Client: A tyrosine on a helix stands out in the middle of this site, on an XRE family transcriptional regulator from Polyangium. What does the 64-residue minibinder place around it?

Target sequence: MSEHDQDHDKTPDSLPPVLSTEQADRVRRALAPVVASRGLWQMADAIGYAPMYVQAFLRGQLACTLHFATCVAHALDVDLDALVRGGGP

Starting binder: SKERRVVMTIRVEHKGTQEEADPIINRLLKMIPDERVDSVRAYLNEKGEWVVEIKLYEPEEENQ

Computed backbone of the complex, before any changes:
């Protein structure tokens, strides 16, 4: 079930290795309030990236790689696809 | 009067994609004390290479 569903949706419509500007902005919008609430250093540690990397990303100084977005989704405990779409009603 | 000067720019050029450069950027920023980092920029240069520039304030050196 999950293997077949994942493989079908993932392969043809997989996210690119560097996300679009719009997708990156959606990741910023999701991450910024959590960083503000929990602190940059704590969130960077959870993401596995340097604090100054995360800060530069939030400032728009760095693009959003797929690997970074994946680490953010994991740290926030959300689905990656939901994160890059700006999921929410 | 309390201005800190940017005294150095680390510039790294990577001939691949930003995905390939990403762990390099992260590793560099983990090695640099957070308070030294003024800004980080990444862009595509005229040769199609990713350039990362990290501007650094002067170090605070103390003999403990």
């Amino acid at each position: 079930m999950s293997e077949h569903d994942q493989d079908h949706d993932k392969t043809p419509d997989s996210l690119p290795p560097v996300l679009s500007t719009e997708q990156a902005d959606r990741v910023r919008r999701a991450l910024a309030p959590v960083v503000a609430s929990r602190g940059l250093w704590q969130m960077a540690d959870a993401i596995g990236y340097a604090p100054m990397y995360v800060q530069a990303f939030l400032r728009g100084q760095l693009a959003c790689t797929l690997h970074f977005a994946t680490c953010v989704a994991h740290a926030l405990d959300v689905d990656l696809d939901a994160l890059v779409r700006g999921g929410g009603p | 009067s309390k201005e800190r000067r940017v005294v150095m720019t680390i510039r790294v050029e990577h001939k691949g994609t930003q995905e390939e450069a990403d762990p390099i950027i992260n590793r560099l920023l983990k090695m640099i004390p957070d308070e030294r980092v003024d800004s980080v920029r990444a862009y595509l240069n005229e040769k199609g290479e990713w350039v990362v520039e990290i501007k650094l304030y002067e170090p605070e050196e103390e003999n403990q």

Consultant: That is target Y53, met by D22, I25 and L29 from the binder's first helix. Binder N26 and K30 lie along the target's G48–A50 loop, while binder D34 and V37 cover target M52. All structures and binding changes here come from a model's predictions of each variant's interface, not from measurements. Each design mutates the parent sequence, meaning the best so far.

Client: Binder D22 hydrogen-bonds to target Y49, Y53 and T65. Does D22H improve predicted binding?

Consultant: Yes, predicted binding improves greatly, and D22H enters the parent sequence. Histidine keeps only the hydrogen bond to Y53, but rests against target Y53, L62, A63 and T65. Binder I25 also gains contact with target L62, and binder N26 with Y53. A ring probably suits this partly nonpolar patch better than a carboxylate, which is costly to remove from water.

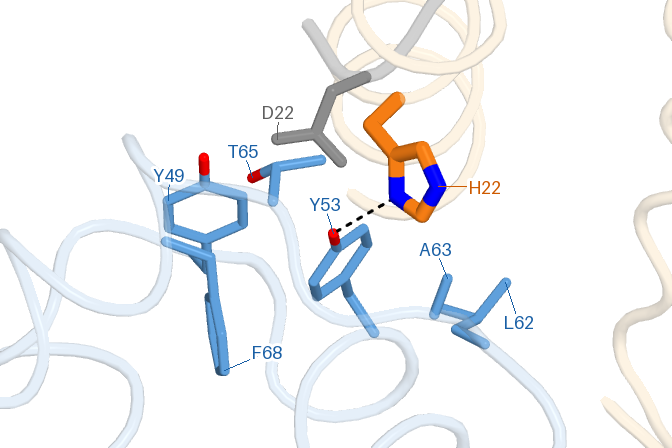
D22H, with the old side chain gray, the new one orange, and target residues including Y49, Y53, L62, A63 and T65 blue. Each close-up shows one of several predicted models, with close polar atoms joined by dashes; a bond that most other predictions lack is treated as absent in the text.

Client: Binder K30 hydrogen-bonds to the target's G48 backbone and touches Y49 and A50. Binder D34 meets target P51 and M52, and binder D38 grazes target R59. Is K30M+D34W+D38A a predicted gain in affinity?

Consultant: No, it reduces predicted affinity. Methionine cannot make lysine's backbone bond, tryptophan touches only M52, and alanine has no lasting contact. The lost bond may matter, but the mutations are not separated.

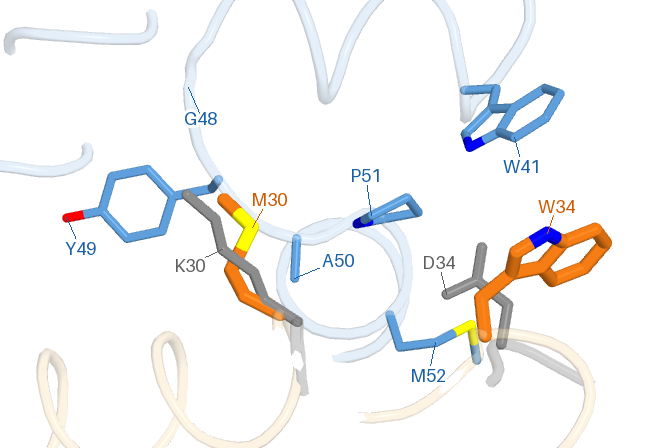
K30M and D34W beside target W41, G48, Y49, A50, P51 and M52.

Client: Binder Q18 rests on target V18. With K30 and D38 also replaced, is Q18Y+K30W+D38Q modelled as stronger or weaker?

Consultant: Much weaker in the model. Y18 adds target A63 and T65, bonding to the A63 backbone. However, W30 loses the G48 bond, and binder H22 leaves target Y53 and L62, bonding instead to Y49 and T65. The tyrosine may compete for the histidine's space.

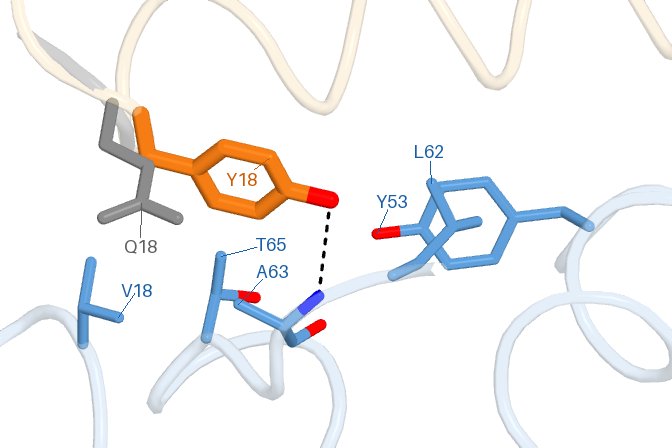
Q18Y with target V18, Y53, L62, A63 and T65.

Client: Q18Y+E49K+W50Y again replaces the glutamine on target V18, plus two binder strand residues with no regular target contact. Does predicted binding improve on the parent sequence?

Consultant: No, predicted binding declines sharply. Y18 makes the same additions, while binder H22 loses target A63 and binder I25 loses target L62. Crowding is again plausible, though the strand mutations could also affect the fold.

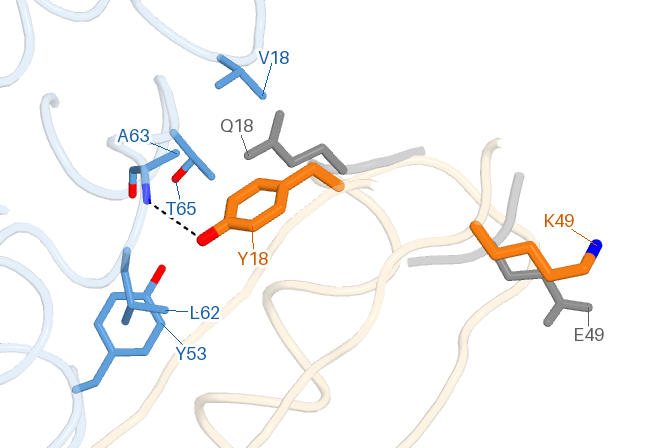
Q18Y and E49K, shown with target V18, Y53, L62, A63 and T65.

Client: Binder L29 sits against target M52 and Y53, binder S39 brushes target Q61, and Q18 meets V18 as before. Is Q18I+L29W+S39Q expected to gain affinity?

Consultant: No, expected affinity drops steeply, and the model cannot place the binder reliably. Tryptophan may be too large for leucine's place, but there are no trustworthy contacts to check.

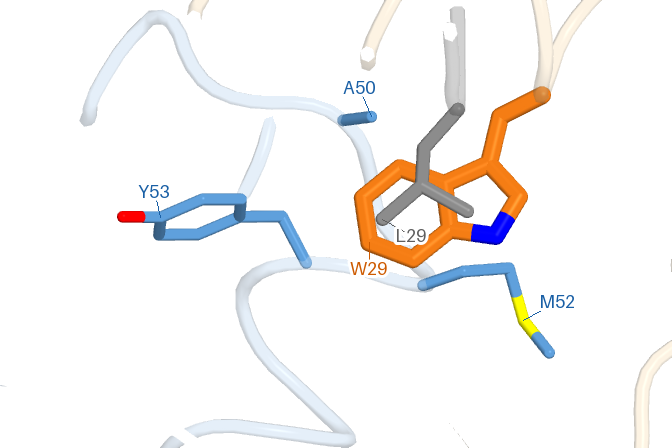
L29W beside target A50, M52 and Y53.

Client: Binder E3 lies in a loop without sustained target contact. Is E3P predicted to be stronger or weaker?

Consultant: Neither; predicted binding is about equal. Proline does not engage the target either, which probably explains it. The parent sequence keeps E3.

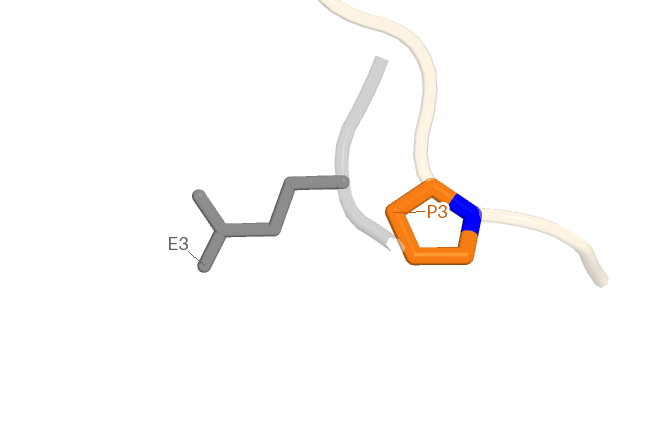
E3P, with no target residue near enough to draw.

Client: Does L29F alone, replacing the leucine against target M52 and Y53, improve computed binding?

Consultant: No, computed binding falls a long way. Phenylalanine touches the same residues, and binder K30 loses contact with target Y49. That small change hardly explains the drop, though a rigid ring may fit this spot less well than branched leucine.

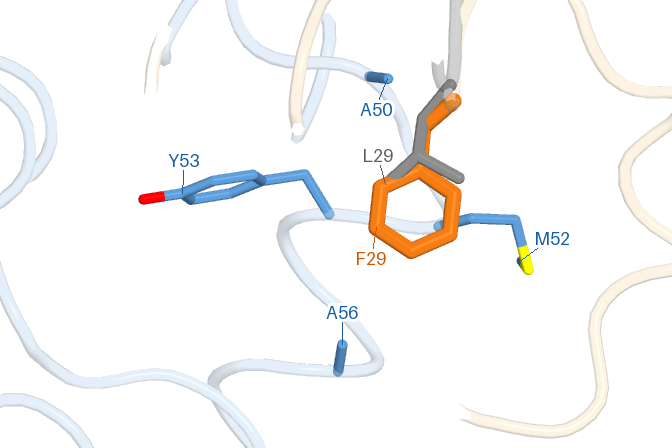
L29F with target A50, M52, Y53 and A56.

Client: Binder N26 lies against target Y49 and Y53 and hydrogen-bonds to the A50 backbone. Is N26Y a predicted gain-of-affinity mutation?

Consultant: No, it greatly reduces predicted affinity, leaving no dependable binding arrangement. Tyrosine is probably too long to sit by those rings and reproduce the small amide's backbone bond.

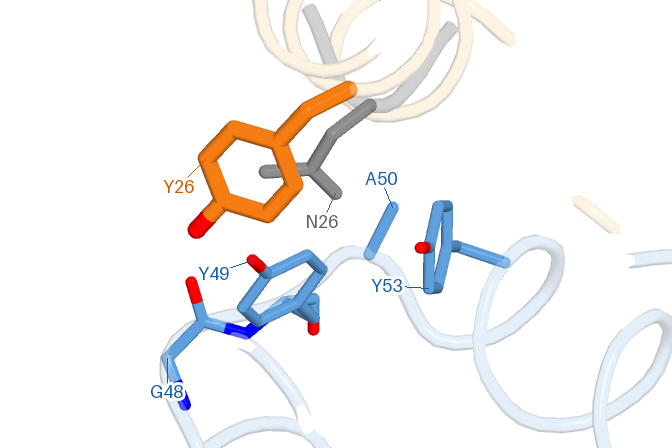
N26Y laid onto the earlier design's pose, with target G48, Y49, A50 and Y53.

Client: Binder I25 contacts target Y53 and L62. Is modelled binding stronger or weaker with I25E?

Consultant: Far weaker, and the modelled placement becomes uncertain. The likely cost is burying a charge against an aromatic ring and a leucine.

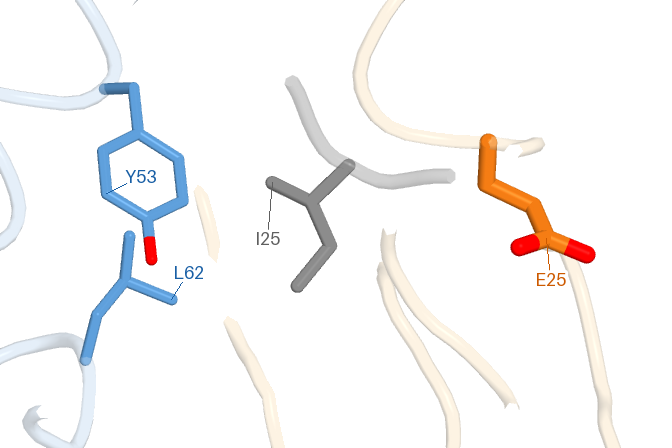
I25E laid onto the earlier design's pose, with target Y53 and L62.

Client: L29P+K30R+V40L changes the leucine on target M52 and Y53, the lysine bonded to target G48, and a binder strand valine touching target A56 and L62. Is predicted binding improved?

Consultant: No, it is predicted to decline severely, with no convincing docked structure. Proline lacks the backbone NH that a helix needs, making it a suspect, although its effect is not isolated.

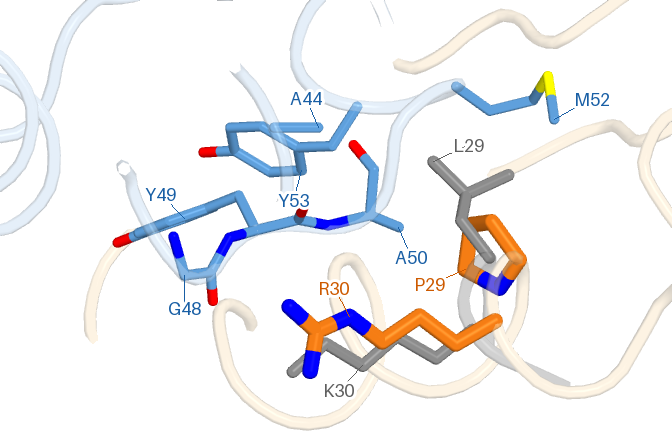
K30R and L29P near target G48, Y49, A50, M52 and Y53.

Client: In the binder's loop, D34 touches target P51 and M52, and V37 touches M52; binder S39 skims target Q61. Does D34T+V37W+S39L gain computed affinity?

Consultant: No, computed affinity is much lower, and the binder's position is unresolved. Tryptophan might overfill the space beside M52, but any of these mutations could contribute.

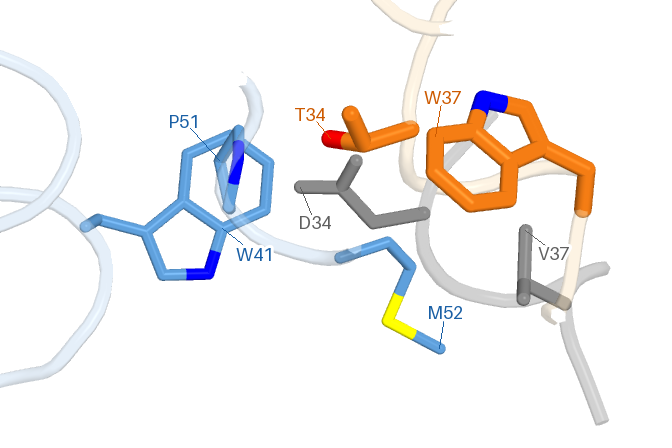
D34T and V37W with target W41, P51 and M52.

Client: L29F+V37F+S39Y replaces two binder residues on target M52 and the serine near target Q61. Stronger or weaker in the prediction?

Consultant: Predicted binding is much weaker, without a reliable complex to inspect. L29F is already harmful alone, so this says little about the other two rings.

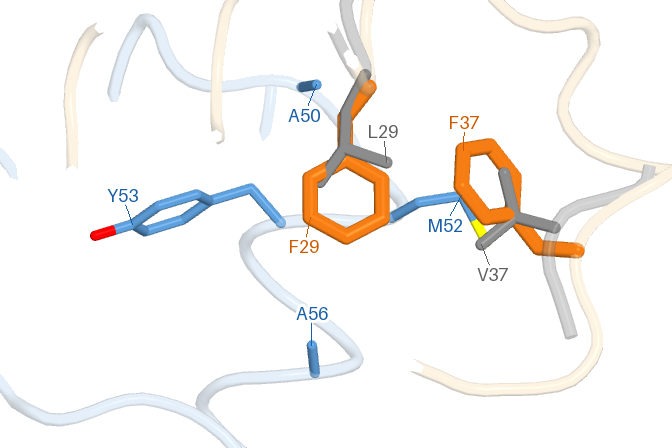
L29F and V37F beside target A50, M52, Y53 and A56.

Client: Q18Y+H22D+N26H replaces the glutamine on target V18, the histidine bonded to target Y53 and the asparagine bonded to target A50. Does modelled binding improve?

Consultant: No, modelled binding declines heavily. Y18 bonds to the target's A63 backbone, D22 recovers its original hydrogen bonds, and H26 keeps the A50 bond. Yet position 22 gives up target L62 and A63, and binder K30 loses target Y49. Undoing D22H probably contributes, and extra hydrogen bonds do not rescue the design.

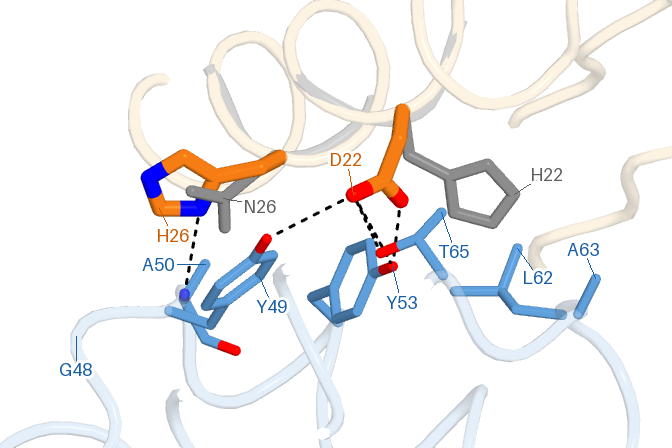
H22D and N26H with target Y49, A50, Y53, L62, A63 and T65.

Client: Is N26H by itself, replacing the asparagine among target Y49, A50 and Y53, a predicted affinity gain?

Consultant: No, it reduces predicted affinity. The A50 backbone bond survives, but H26 loses Y53 and binder K30 loses Y49. With the larger loss for N26Y, this suggests that the position needs compactness as well as hydrogen bonding.

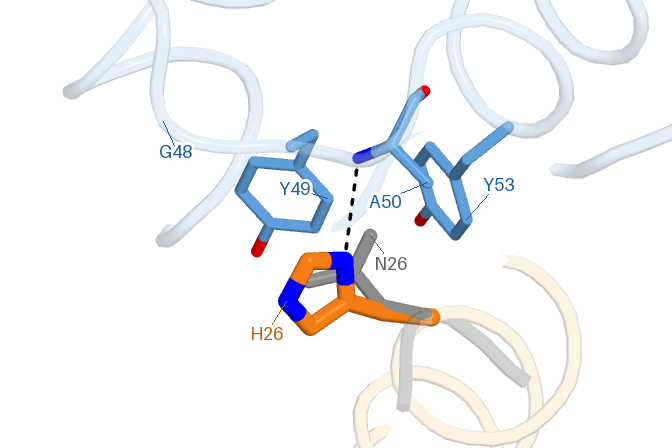
N26H beside target G48, Y49, A50 and Y53.

Client: Q18N shortens the binder side chain on target V18 by one carbon. Is expected binding stronger or weaker?

Consultant: It is expected to be far weaker. N18 still touches V18, while binder I25 loses target L62. Glutamine's length may help seat the helix, but the contacts leave the size of the loss unexplained.

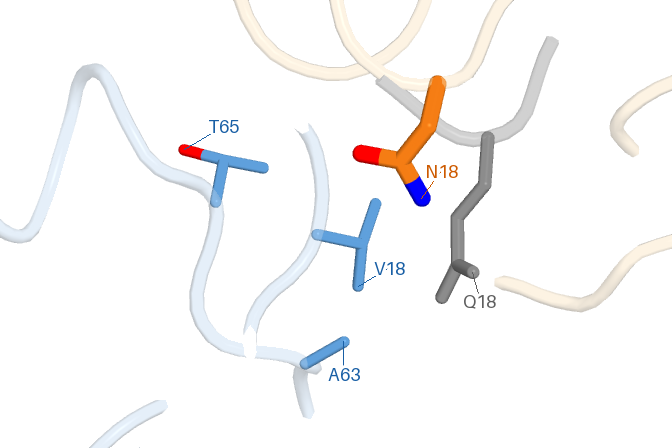
Q18N with target V18, A63 and T65.

Client: H22E+K30R+E35D changes the histidine on target Y53, L62, A63 and T65, the lysine along target G48–A50, and a binder loop residue with no persistent contact. Does predicted binding improve?

Consultant: No, predicted binding is far poorer. Like aspartate, E22 bonds to target Y49, Y53 and T65 but misses L62 and A63, and binder I25 loses L62 too. R30 retains only A50. This fits a dislike of acids at position 22, though the lost G48 bond could share the blame.

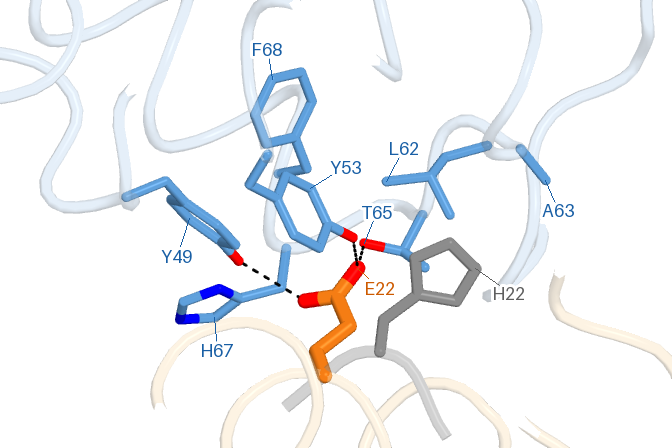
H22E amid target residues including Y49, Y53, L62, A63 and T65.

Client: Binder P23 has no stable target contact, I25 meets target Y53 and L62, and binder D38 just reaches target R59. Is P23F+I25L+D38E a computed gain in affinity?

Consultant: Yes, computed affinity improves, and all three join the parent sequence. L25 keeps Y53 and L62, while F23 and E38 make no lasting contact, so the contacts do not explain the gain. Removing proline may steady the helix, or leucine may fit better, but no single mutation can take the credit.

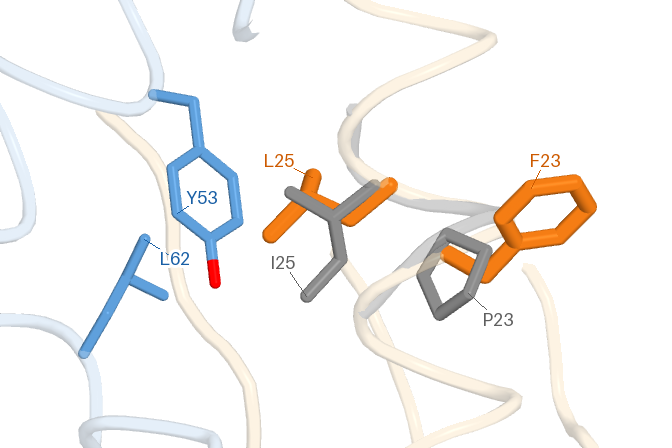
I25L and P23F with target Y53 and L62.

Client: Which design is best overall?

Consultant: D22H+P23F+I25L+D38E, which has a confidently modelled interface and is predicted to bind far better than the starting binder.

Final sequence: SKERRVVMTIRVEHKGTQEEAHFILNRLLKMIPDERVESVRAYLNEKGEWVVEIKLYEPEEENQ

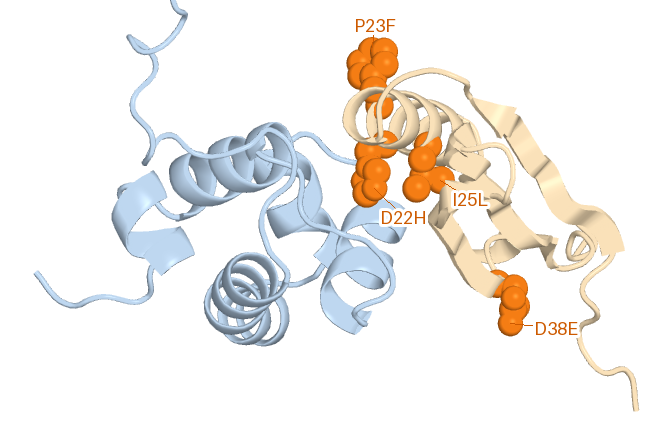
The whole final complex, with the target pale blue, the binder pale orange, and side chains that differ from the start as orange spheres.

Client: What does this target want from a binder?

Consultant: The predictions favor a helix fitted closely around target Y53. On the binder, that means histidine at 22, bonding to Y53 while reaching target L62 and A63, an aliphatic side chain such as leucine or isoleucine at 25, and leucine at 29 against target M52 and Y53. Compact N26 bonds to the target's A50 backbone, and Q18 rests on target V18. The best design also keeps K30 bonded to the target's G48 backbone, D34 and V37 around target M52, and V40 on target A56, though these four binder positions change only in combinations, so their needs are less certain.

The predictions disfavor acids at 22 or 25, larger rings at 26 or 29, and a shorter amide at 18. Designs containing tyrosine at 18 or proline at 29 also fare poorly, alongside other mutations. Above all, they favor preserving the fit against target Y53 and L62 over adding bulk or hydrogen bonds.